Scientist: The target is the FG-GAP repeat protein from Segniliparus rugosus: MSLLAGAAGAAPCAYAAPLPDCAGLRAPQESGACVLRAADGSGFQARWAGVPERPTTADPDGSWHVHVEVEVFGPDGALRQRVGQDGPKPPYLTPADLDGDGRDELLVAMVYGGAGGNGSAEVWHDGGSGYAEAGEVGLGARPTGWRGVFAVDSHVDAGARALDFYRFEGGEVVGAATVLRPFKDGRCEARLGDIAGLGLTASEAEERFCAEASRAT

The starting minibinder is: ETDAEVVRRAVEAAGAGNPPSLDQFRRLIFFIKNREVRRKFRPILKALRLGDAEALDRAIDDALAAAERAGNPEGKEAVLEQRGKIKDYIDNN

Folding the sequences together gives this model.
């Protein structure tokens, strides 16, 4: 007595050609592609190319920008979204769970290489119905000890840095406060922005932002 | 500090004839309290970043309309006062 198992033909896997990891790119080329896996098992794939602009009297050599298209894949590998943005330089792409909700934002940095390491990144945020542009922040955005509040530390001048605090409101990045460091006369002050969604008085918010600023080195 | 004062400072910084610090401009935008006005300043930042004078004109028009809807006439005046300087900076850089 023998058991015969029929083999079903395997469907070909229709993945794109192997792409480098976005995290491994140190000097992205003017055109390129890369892959980035998010911490929740979802994946991103980015492609970009330079788009020349026509010469004008004010710019006789012409100018150009970079267009980035990002494909978002679910944990099952299915394409969920295609989003795009423009900027002056090839992108660095970084996933980060900025608000601590277990779902990564995608930071797309296309302005960099400036003095003091300053620049900017667009924040792509999934507020529950897909990724959308939420706003632009400085480079190196990261979560804080305050869930839902993230921060960027940036150079102001030779003697000062700013710690800019952000939150999400209605799917958009809003600036919540700025704290300059070092503290003037050893006293922390927070210049408050939009704190309405935090449920704090101005005095309570300043105290909390200053606590977060004191934790950052 | 009122929204009009913040807008005035942001637009003056952008129109000073030196390259604007995008970080400084972004920080000043945080302090615009009216959400719809603040929202319309983000495309101004993008136009400055890209050096796109036509997009800047459209973004300024949208921000002026938002300031008018919000009853922020001082912010409107500040943007109008600096518009030519910002555009000239882009066209010459």
């Amino acid at each position: 007595m023998s058991l015969l198992a029929g083999a079903a033909g395997a469907a070909p896997c229709a993945y794109a050609a192997p792409l480098p990891d976005c995290a491994g790119l140190r000097a992205p080329q003017e055109s390129g592609a890369c892959v980035l896996r998010a911490a929740d098992g979802s994946g991103f794939q980015a492609r970009w190319a330079g788009v020349p602009e026509r010469p004008t009297t004010a710019d006789p050599d012409g100018s150009w920008h970079v267009h980035v298209e990002v494909e978002v894949f679910g944990p099952d590998g299915a394409l969920r979204q295609r989003v795009g943005q423009d900027g002056p330089k090839p992108p660095y792409l970084t996933p980060a769970d900025l608000d601590g909700d277990g779902r990564d934002e995608l930071l797309v940095a296309m302005v960099y290489g400036g003095a003091g390491g300053n620049g900017s990144a667009e924040v792509w945020h999934d507020g529950g119905s897909g990724y959308a542009e939420a706003g632009e922040v400085g480079l190196g955005a990261r979560p804080t000890g305050w869930r839902g509040v993230f921060a960027v530390d940036s150079h102001v001048d030779a003697g000062a840095r700013a710690l800019d605090f952000y939150r999400f409101e209605g799917g958009e990045v809003v600036g919540a406060a700025t704290v300059l460091r070092p503290f003037k006369d050893g006293r922390c002050e927070a210049r408050l922005g939009d704190i309405a969604g935090l449920g704090l008085t101005a005095s309570e918010a300043e105290e909390r932002f200053c606590a977060e600023a004191s934790r950052a080195t | 500090e009122t929204d009009a004062e913040v807008v005035r400072r942001a637009v003056e910084a952008a129109g000073a004839g030196n390259p604007p610090s995008l970080d400084q401009f972004r920080r000043l935008i945080f302090f615009i309290k009216n959400r719809e006005v603040r929202r319309k300043f983000r495309p101004i930042l993008k136009a400055l970043r890209l050096g796109d004078a036509e997009a800047l004109d459209r973004a300024i028009d949208d921000a002026l309309a938002a300031a008018e809807r919000a009853g922020n006439p001082e912010g409107k005046e500040a943007v109008l006062e600096q518009r030519g300087k910002i555009k000239d900076y882009i066209d010459n850089n």

Colleague: All structures and binding effects here, however plausible, are computed predictions, not measurements.

Scientist: In the binder, Phe31 on helix 2 rests against target Thr178, Arg191, Leu192 and Gly193, and Arg35 on helix 3 forms a salt bridge with target Glu172. Would Phe31→Leu + Arg35→Tyr outcompete the starting design?

Colleague: No, it is predicted to lose badly, and it finds no reliable binding position. Shrinking a packing group and removing a charge could both hurt. The start remains the working design.

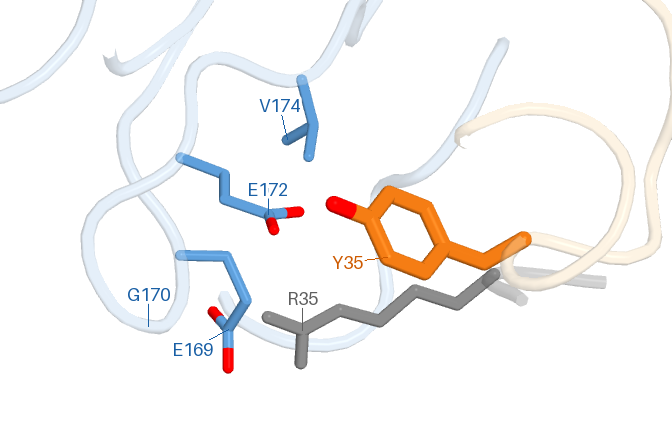
Arg35→Tyr overlaid on the earlier pose, with the old side chain gray, the new one orange, and target residues, including Glu172, blue. These views use one predicted model apiece and draw its polar contacts as dashes; the text counts only contacts that most of the models share.

Scientist: Binder Gln24 has no stable contact, while Arg49 touches target Val111 and pairs with Glu136. How does Gln24→Asn + Arg49→Asn rate for affinity?

Colleague: Positive, by prediction, so this becomes the working design. The binder shifts, Asn24 hydrogen-bonds to the target's Val156 backbone, and Asn49 keeps Val111 while hydrogen-bonding to Glu136. Either shorter side chain may allow a better fit.

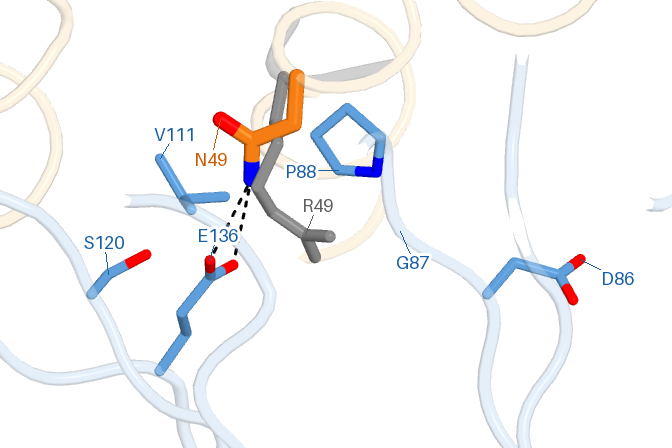
Arg49→Asn beside target Val111 and Glu136.

Scientist: Binder Arg38 grazes target Val174, and Arg39 pairs with target Glu172. Is binding lower or higher after Arg38→Lys + Arg39→Lys?

Colleague: Lower, as modelled, so both arginines stay. The pose moves, and neither lysine holds a contact. Charge alone seems insufficient; arginine's reach and broad hydrogen-bonding head may matter.

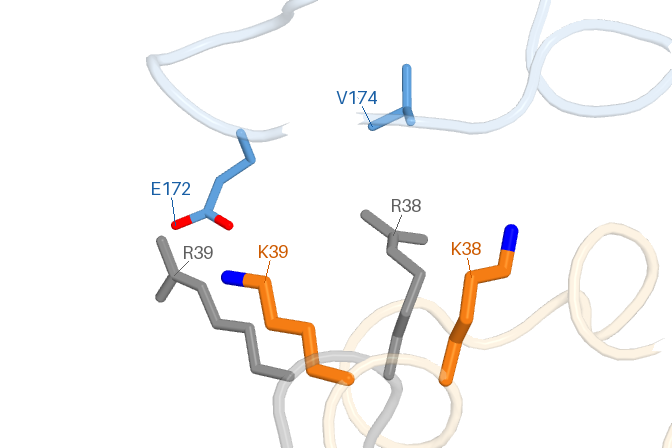
Arg38→Lys + Arg39→Lys near target Glu172 and Val174.

Scientist: Binder Phe30 lies against target Gly135, Glu136, Val137, Tyr166 and Val173. Would Phe30→Leu outcompete the working design?

Colleague: Yes, it is predicted to, and it carries forward. Leu30 keeps Tyr166 and Val173, and its backbone hydrogen-bonds to that of target Gly175. Removing the bulky ring probably lets the main chain settle against this strand.

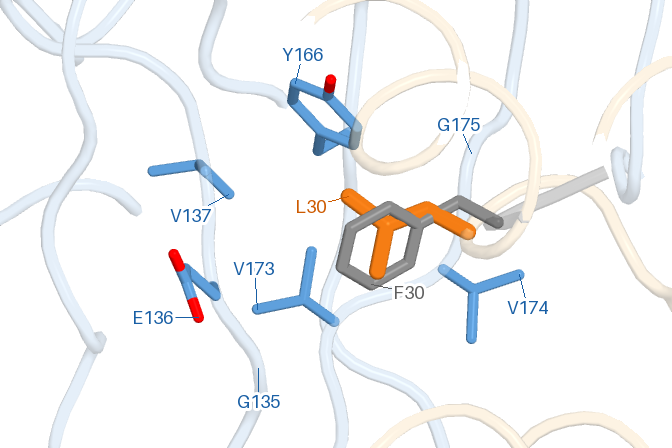
Phe30→Leu among target Tyr166, Val173 and Gly175.

Scientist: Binder Arg35 lies against target Glu172 and forms a salt bridge with it. Rate Arg35→Lys for affinity.

Colleague: Null is the prediction, and Arg35 stays. Lysine still touches Glu172 without the bridge, suggesting that this particular bridge is dispensable.

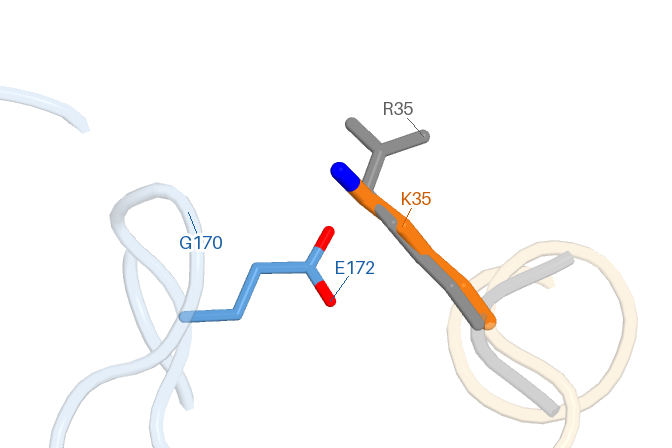
Arg35→Lys beside target Gly170 and Glu172.

Scientist: Binder Arg26 hydrogen-bonds to target Ser120 and pairs with Glu136. Binder Phe31 covers target Gly175, Ala176, Ala177 and Gly193. Is binding lower or higher after Arg26→His + Phe31→Thr?

Colleague: Predicted to be much lower, so the candidate is dropped. No dependable pose emerges. Both candidates that replace Phe31 behave this way, hinting that its ring is an anchor, though each also removes an arginine.

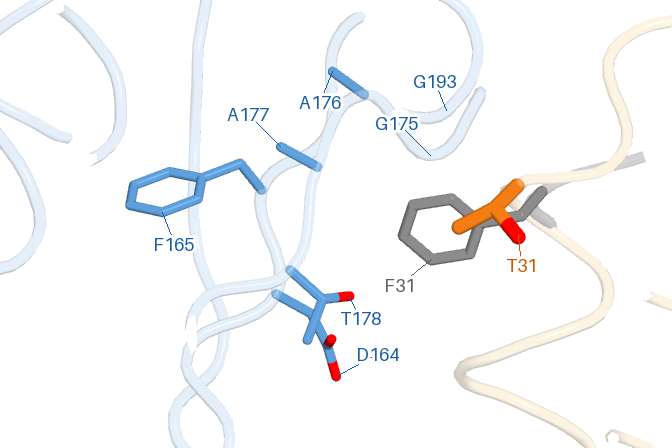
Phe31→Thr near target Gly175, Ala177 and Gly193.

Scientist: Binder Leu30 touches target Tyr166 and Val173 and bonds to Gly175; binder Asn49 meets target Val111 and Glu136. Would Leu30→Asn + Asn49→Gln outcompete the working design?

Colleague: Yes, it is expected to, and both mutations carry forward. Asn30 keeps Tyr166 and Gly175 and adds a hydrogen bond to the target's Glu136 backbone, while Gln49 retains its partners. Satisfying that backbone group may help, but the two effects are not separated.

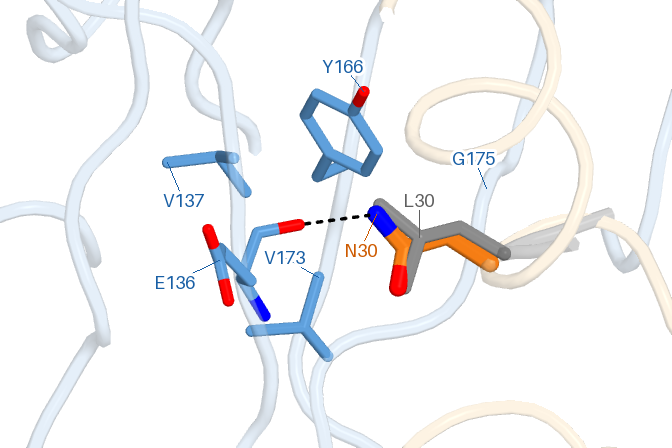
Leu30→Asn among target Glu136, Tyr166 and Gly175.

Scientist: Binder Asn30 now bonds to the target backbone at Glu136 and Gly175, and Arg39 pairs with target Glu172. Rate Asn30→Thr + Arg39→His.

Colleague: Strongly negative for predicted affinity, so neither is kept. Thr30 loses the Glu136 bond, and His39 offers Glu172 a hydrogen bond in place of a salt bridge. Either loss could be responsible.

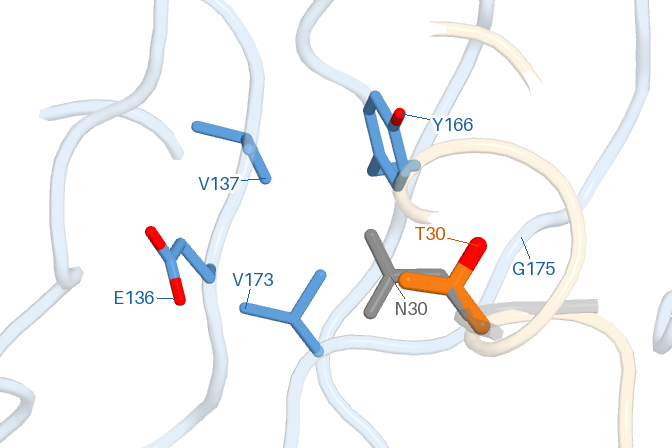
Asn30→Thr among target Glu136, Tyr166 and Gly175.

Scientist: Binder Arg26 lies along target Ser120, Glu136 and Val137; Asp52, in a binder loop, has no lasting contact. Is binding lower or higher after Arg26→Phe + Asp52→Ser?

Colleague: Far lower, by prediction, and the working design stands. Phe26 meets target Gly119, Ser120, Val137 and Gly138 but leaves Glu136, while Ser52 stays clear. A neutral ring may suit that acidic neighbourhood poorly.

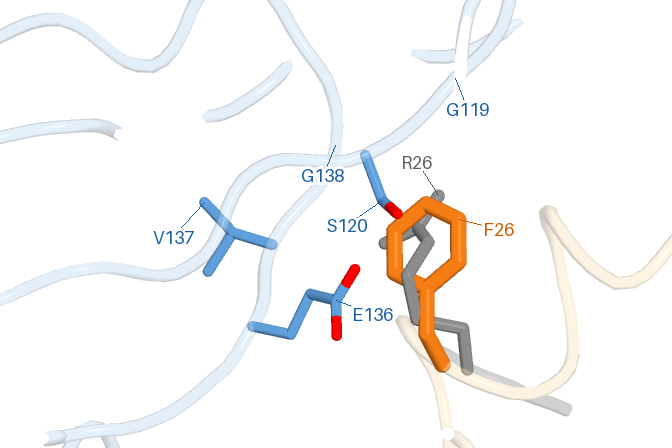
Arg26→Phe near target Ser120, Glu136 and Val137.

Scientist: On binder helix 2, Pro19 has no stable partner and Asn24 now only brushes target Val156. Would Pro19→Leu + Asn24→Arg outcompete the working design?

Colleague: Plausibly not; they are modelled as evenly matched, so nothing changes. Neither new residue engages the target, which probably explains the tie.

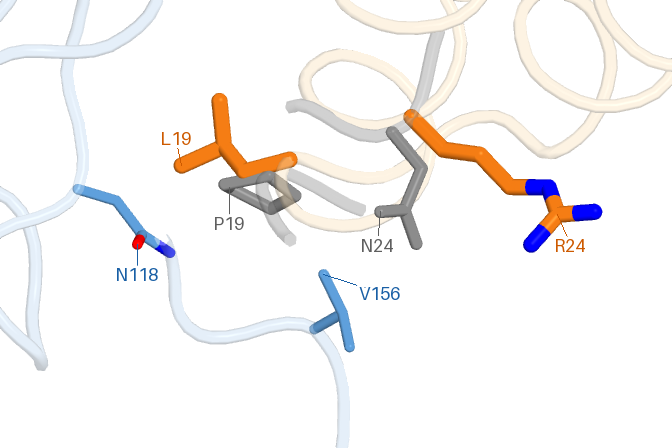
Pro19→Leu + Asn24→Arg with target Asn118 and Val156.

Scientist: Binder Arg26 contacts target Ser120, Glu136 and Val137, while Arg35 holds target Glu172 and the Gly170 backbone. Rate Arg26→Tyr + Arg35→Leu.

Colleague: Strongly negative in the predictions, so both arginines remain. Tyr26 reaches only target Gly119 and Ser120, and Leu35 scarcely meets Glu172. Removing two positive charges facing an acidic surface is a likely cause.

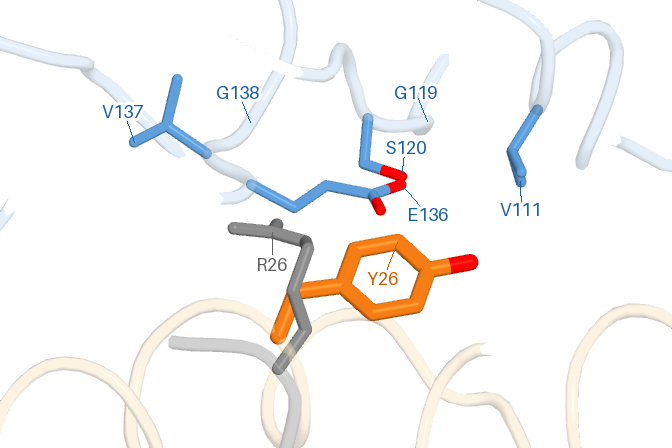
Arg26→Tyr near target Gly119, Ser120 and Glu136.

Scientist: Binder Asn30 touches target Tyr166 and links the Glu136 and Gly175 backbones. Is binding lower or higher after Asn30→Pro?

Colleague: Lower, as computed, so Asn30 stays. Proline keeps Tyr166 and the Gly175 bond and adds target Val173 and Val174, but gives up the Glu136 bond. Extra nonpolar contact apparently cannot compensate, and proline may also strain the helix.

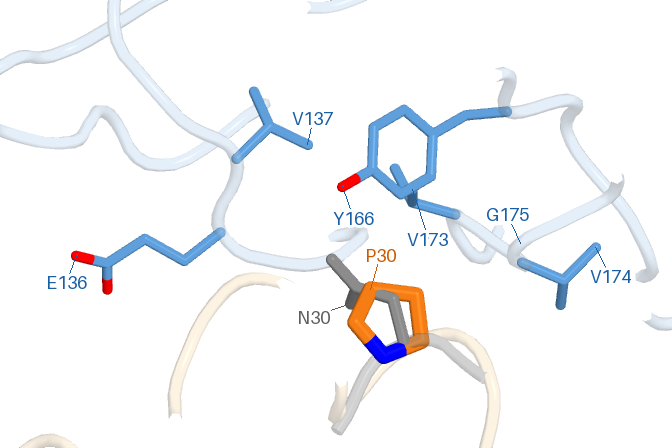
Asn30→Pro among target Glu136, Tyr166 and Val173.

Scientist: Leu50, on binder helix 3, sits against target His65, Gly87 and Pro88. Would Leu50→Phe outcompete the working design?

Colleague: Plausibly not; the prediction is a draw, and Leu50 remains. The ring keeps those partners and adds target Asp86, so leucine seems to cover this patch adequately already.

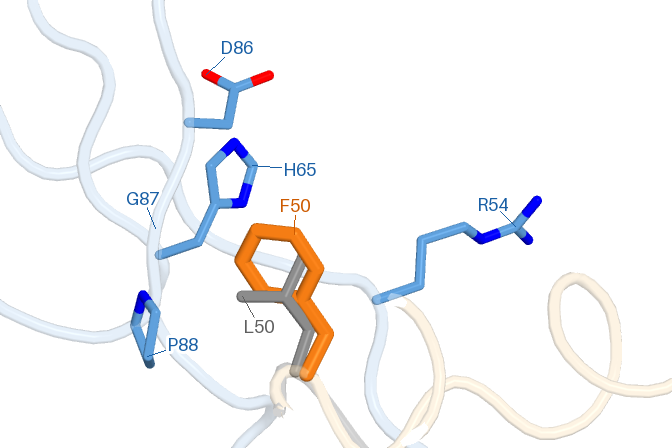
Leu50→Phe against target His65, Asp86, Gly87 and Pro88.

Scientist: Gly15, on binder helix 1, makes no persistent contact, and binder Lys46 hydrogen-bonds to the target's Asp86 backbone. Rate Gly15→Val + Lys46→Arg.

Colleague: Negative for predicted affinity, so it is set aside. Arg46 keeps that bond and adds salt bridges to target Glu122 and Glu136, while Val15 stays off the target. The contacts don't explain the decline; valine might disturb the binder's own fold.

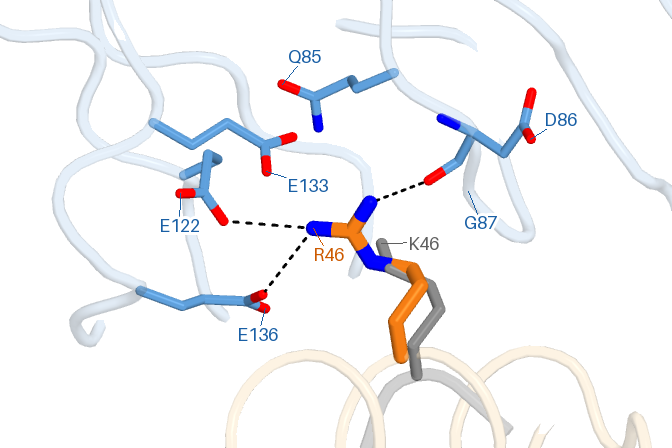
Lys46→Arg near target Asp86, Glu122 and Glu136.

Scientist: Binder Pro19 lacks a partner, and Asp23 hydrogen-bonds to target Asn118. Is binding lower or higher after Pro19→Glu + Asp23→Glu?

Colleague: Neither; it is predicted to be essentially the same, and the working design stands. Glu19 skims target Gly114 and Ala115, and Glu23 touches target Asn118 and Gly119 without the hydrogen bond. This edge appears tolerant.

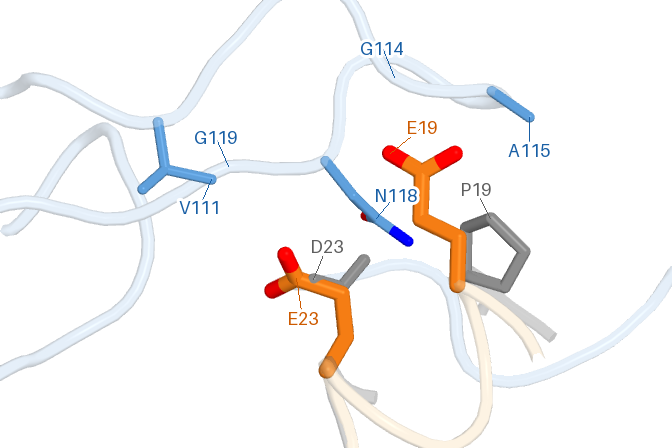
Pro19→Glu + Asp23→Glu near target Gly114, Ala115, Asn118 and Gly119.

Scientist: Binder Glu1 forms a salt bridge with target Arg191, and Lys46 bonds to the target's Asp86 backbone. Would Glu1→Gln + Lys46→Ile outcompete the working design?

Colleague: No, it is expected to lose, and it is dropped. Gln1 touches Arg191 without the charge pairing, Ile46 disengages, and binder Arg42 trades target Ala134 and Glu172 for Glu122. Any of those lost polar links could matter.

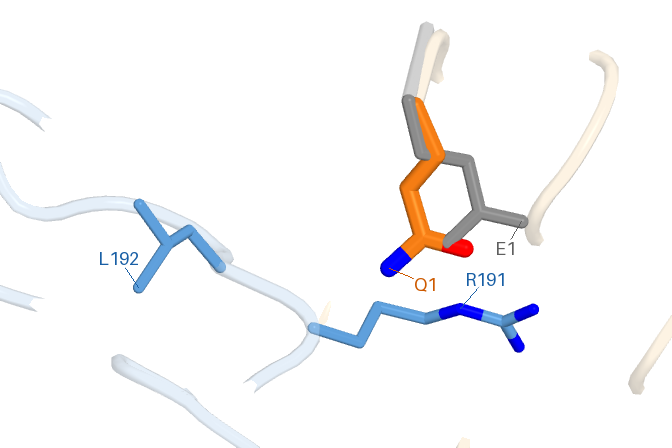
Glu1→Gln beside target Arg191 and Leu192.

Scientist: Binder Gln49 rests on target Val111 and hydrogen-bonds to Glu136. Rate Gln49→Arg, which restores the starting residue.

Colleague: Negative, as modelled, so Gln49 stays. Arginine keeps Val111, bonds to target Ser120 and forms a salt bridge with Glu136. However, binder Arg35, Arg42 and Lys46 lose their hydrogen bonds to the target backbone. The longer side chain may gain locally while unsettling the rest of helix 3.

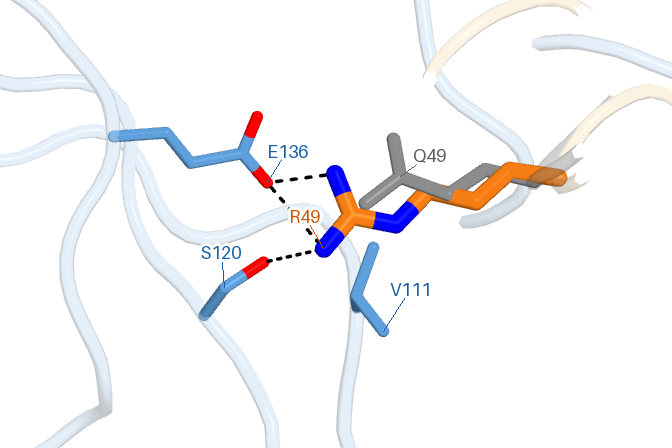
Gln49→Arg beside target Val111, Ser120 and Glu136.

Scientist: Binder Lys46 bonds to the target's Asp86 backbone, while Leu80, on binder helix 5, is off the interface. Is binding lower or higher after Lys46→Arg + Leu80→Glu?

Colleague: Neither; predicted binding is about the same, and the mutations are not adopted. Arg46 again adds bridges to target Glu122 and Glu136, and Glu80 finds no partner. This casts suspicion on Gly15→Val in the earlier pairing, although Lys46→Arg never appears alone.

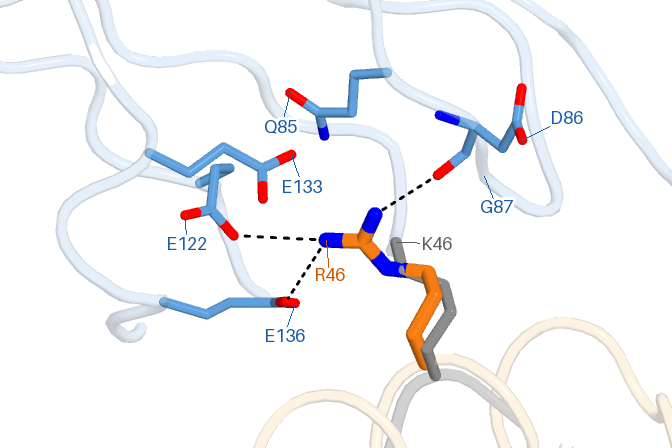
Lys46→Arg with target Asp86, Glu122 and Glu136.

Scientist: Which design is best overall?

Colleague: The one carrying Gln24→Asn + Phe30→Asn + Arg49→Gln, predicted to bind far better than the start: ETDAEVVRRAVEAAGAGNPPSLDNFRRLINFIKNREVRRKFRPILKALQLGDAEALDRAIDDALAAAERAGNPEGKEAVLEQRGKIKDYIDNN

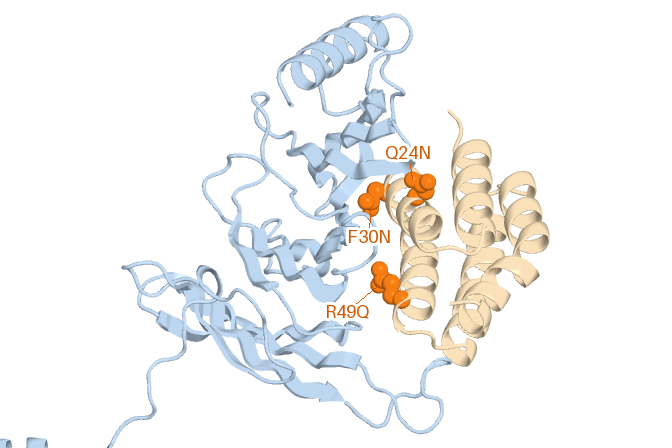
The final complex, with the target pale blue, the binder pale orange, and side chains that differ from the start as orange spheres.

Scientist: What does this target want from a binder?

Colleague: The predictions favor positive side chains facing its acidic strands, together with hydrogen bonds to its backbone. On binder helix 2, that means Arg26 along target Glu136, Arg27 paired with target Asp164, and a compact Asn30 linking the target backbone at Glu136 and Gly175. The ring of binder Phe31 appears to suit the patch formed by target Gly175, Ala177 and Gly193.

On binder helix 3, they favor arginines at 35, 38, 39 and 42 around target Glu172, with lysine tolerated at 35. They also favor a basic residue at 46, a neutral amide at 49, and leucine or phenylalanine at 50.

They disfavor phenylalanine or proline at binder position 30 and arginine at 49. Less certainly, because those mutations come in pairs, they disfavor replacing binder Arg26, Phe31 or Arg39. An added salt bridge or wider contact is no guarantee of better predicted binding, especially when it costs hydrogen bonds to the target backbone.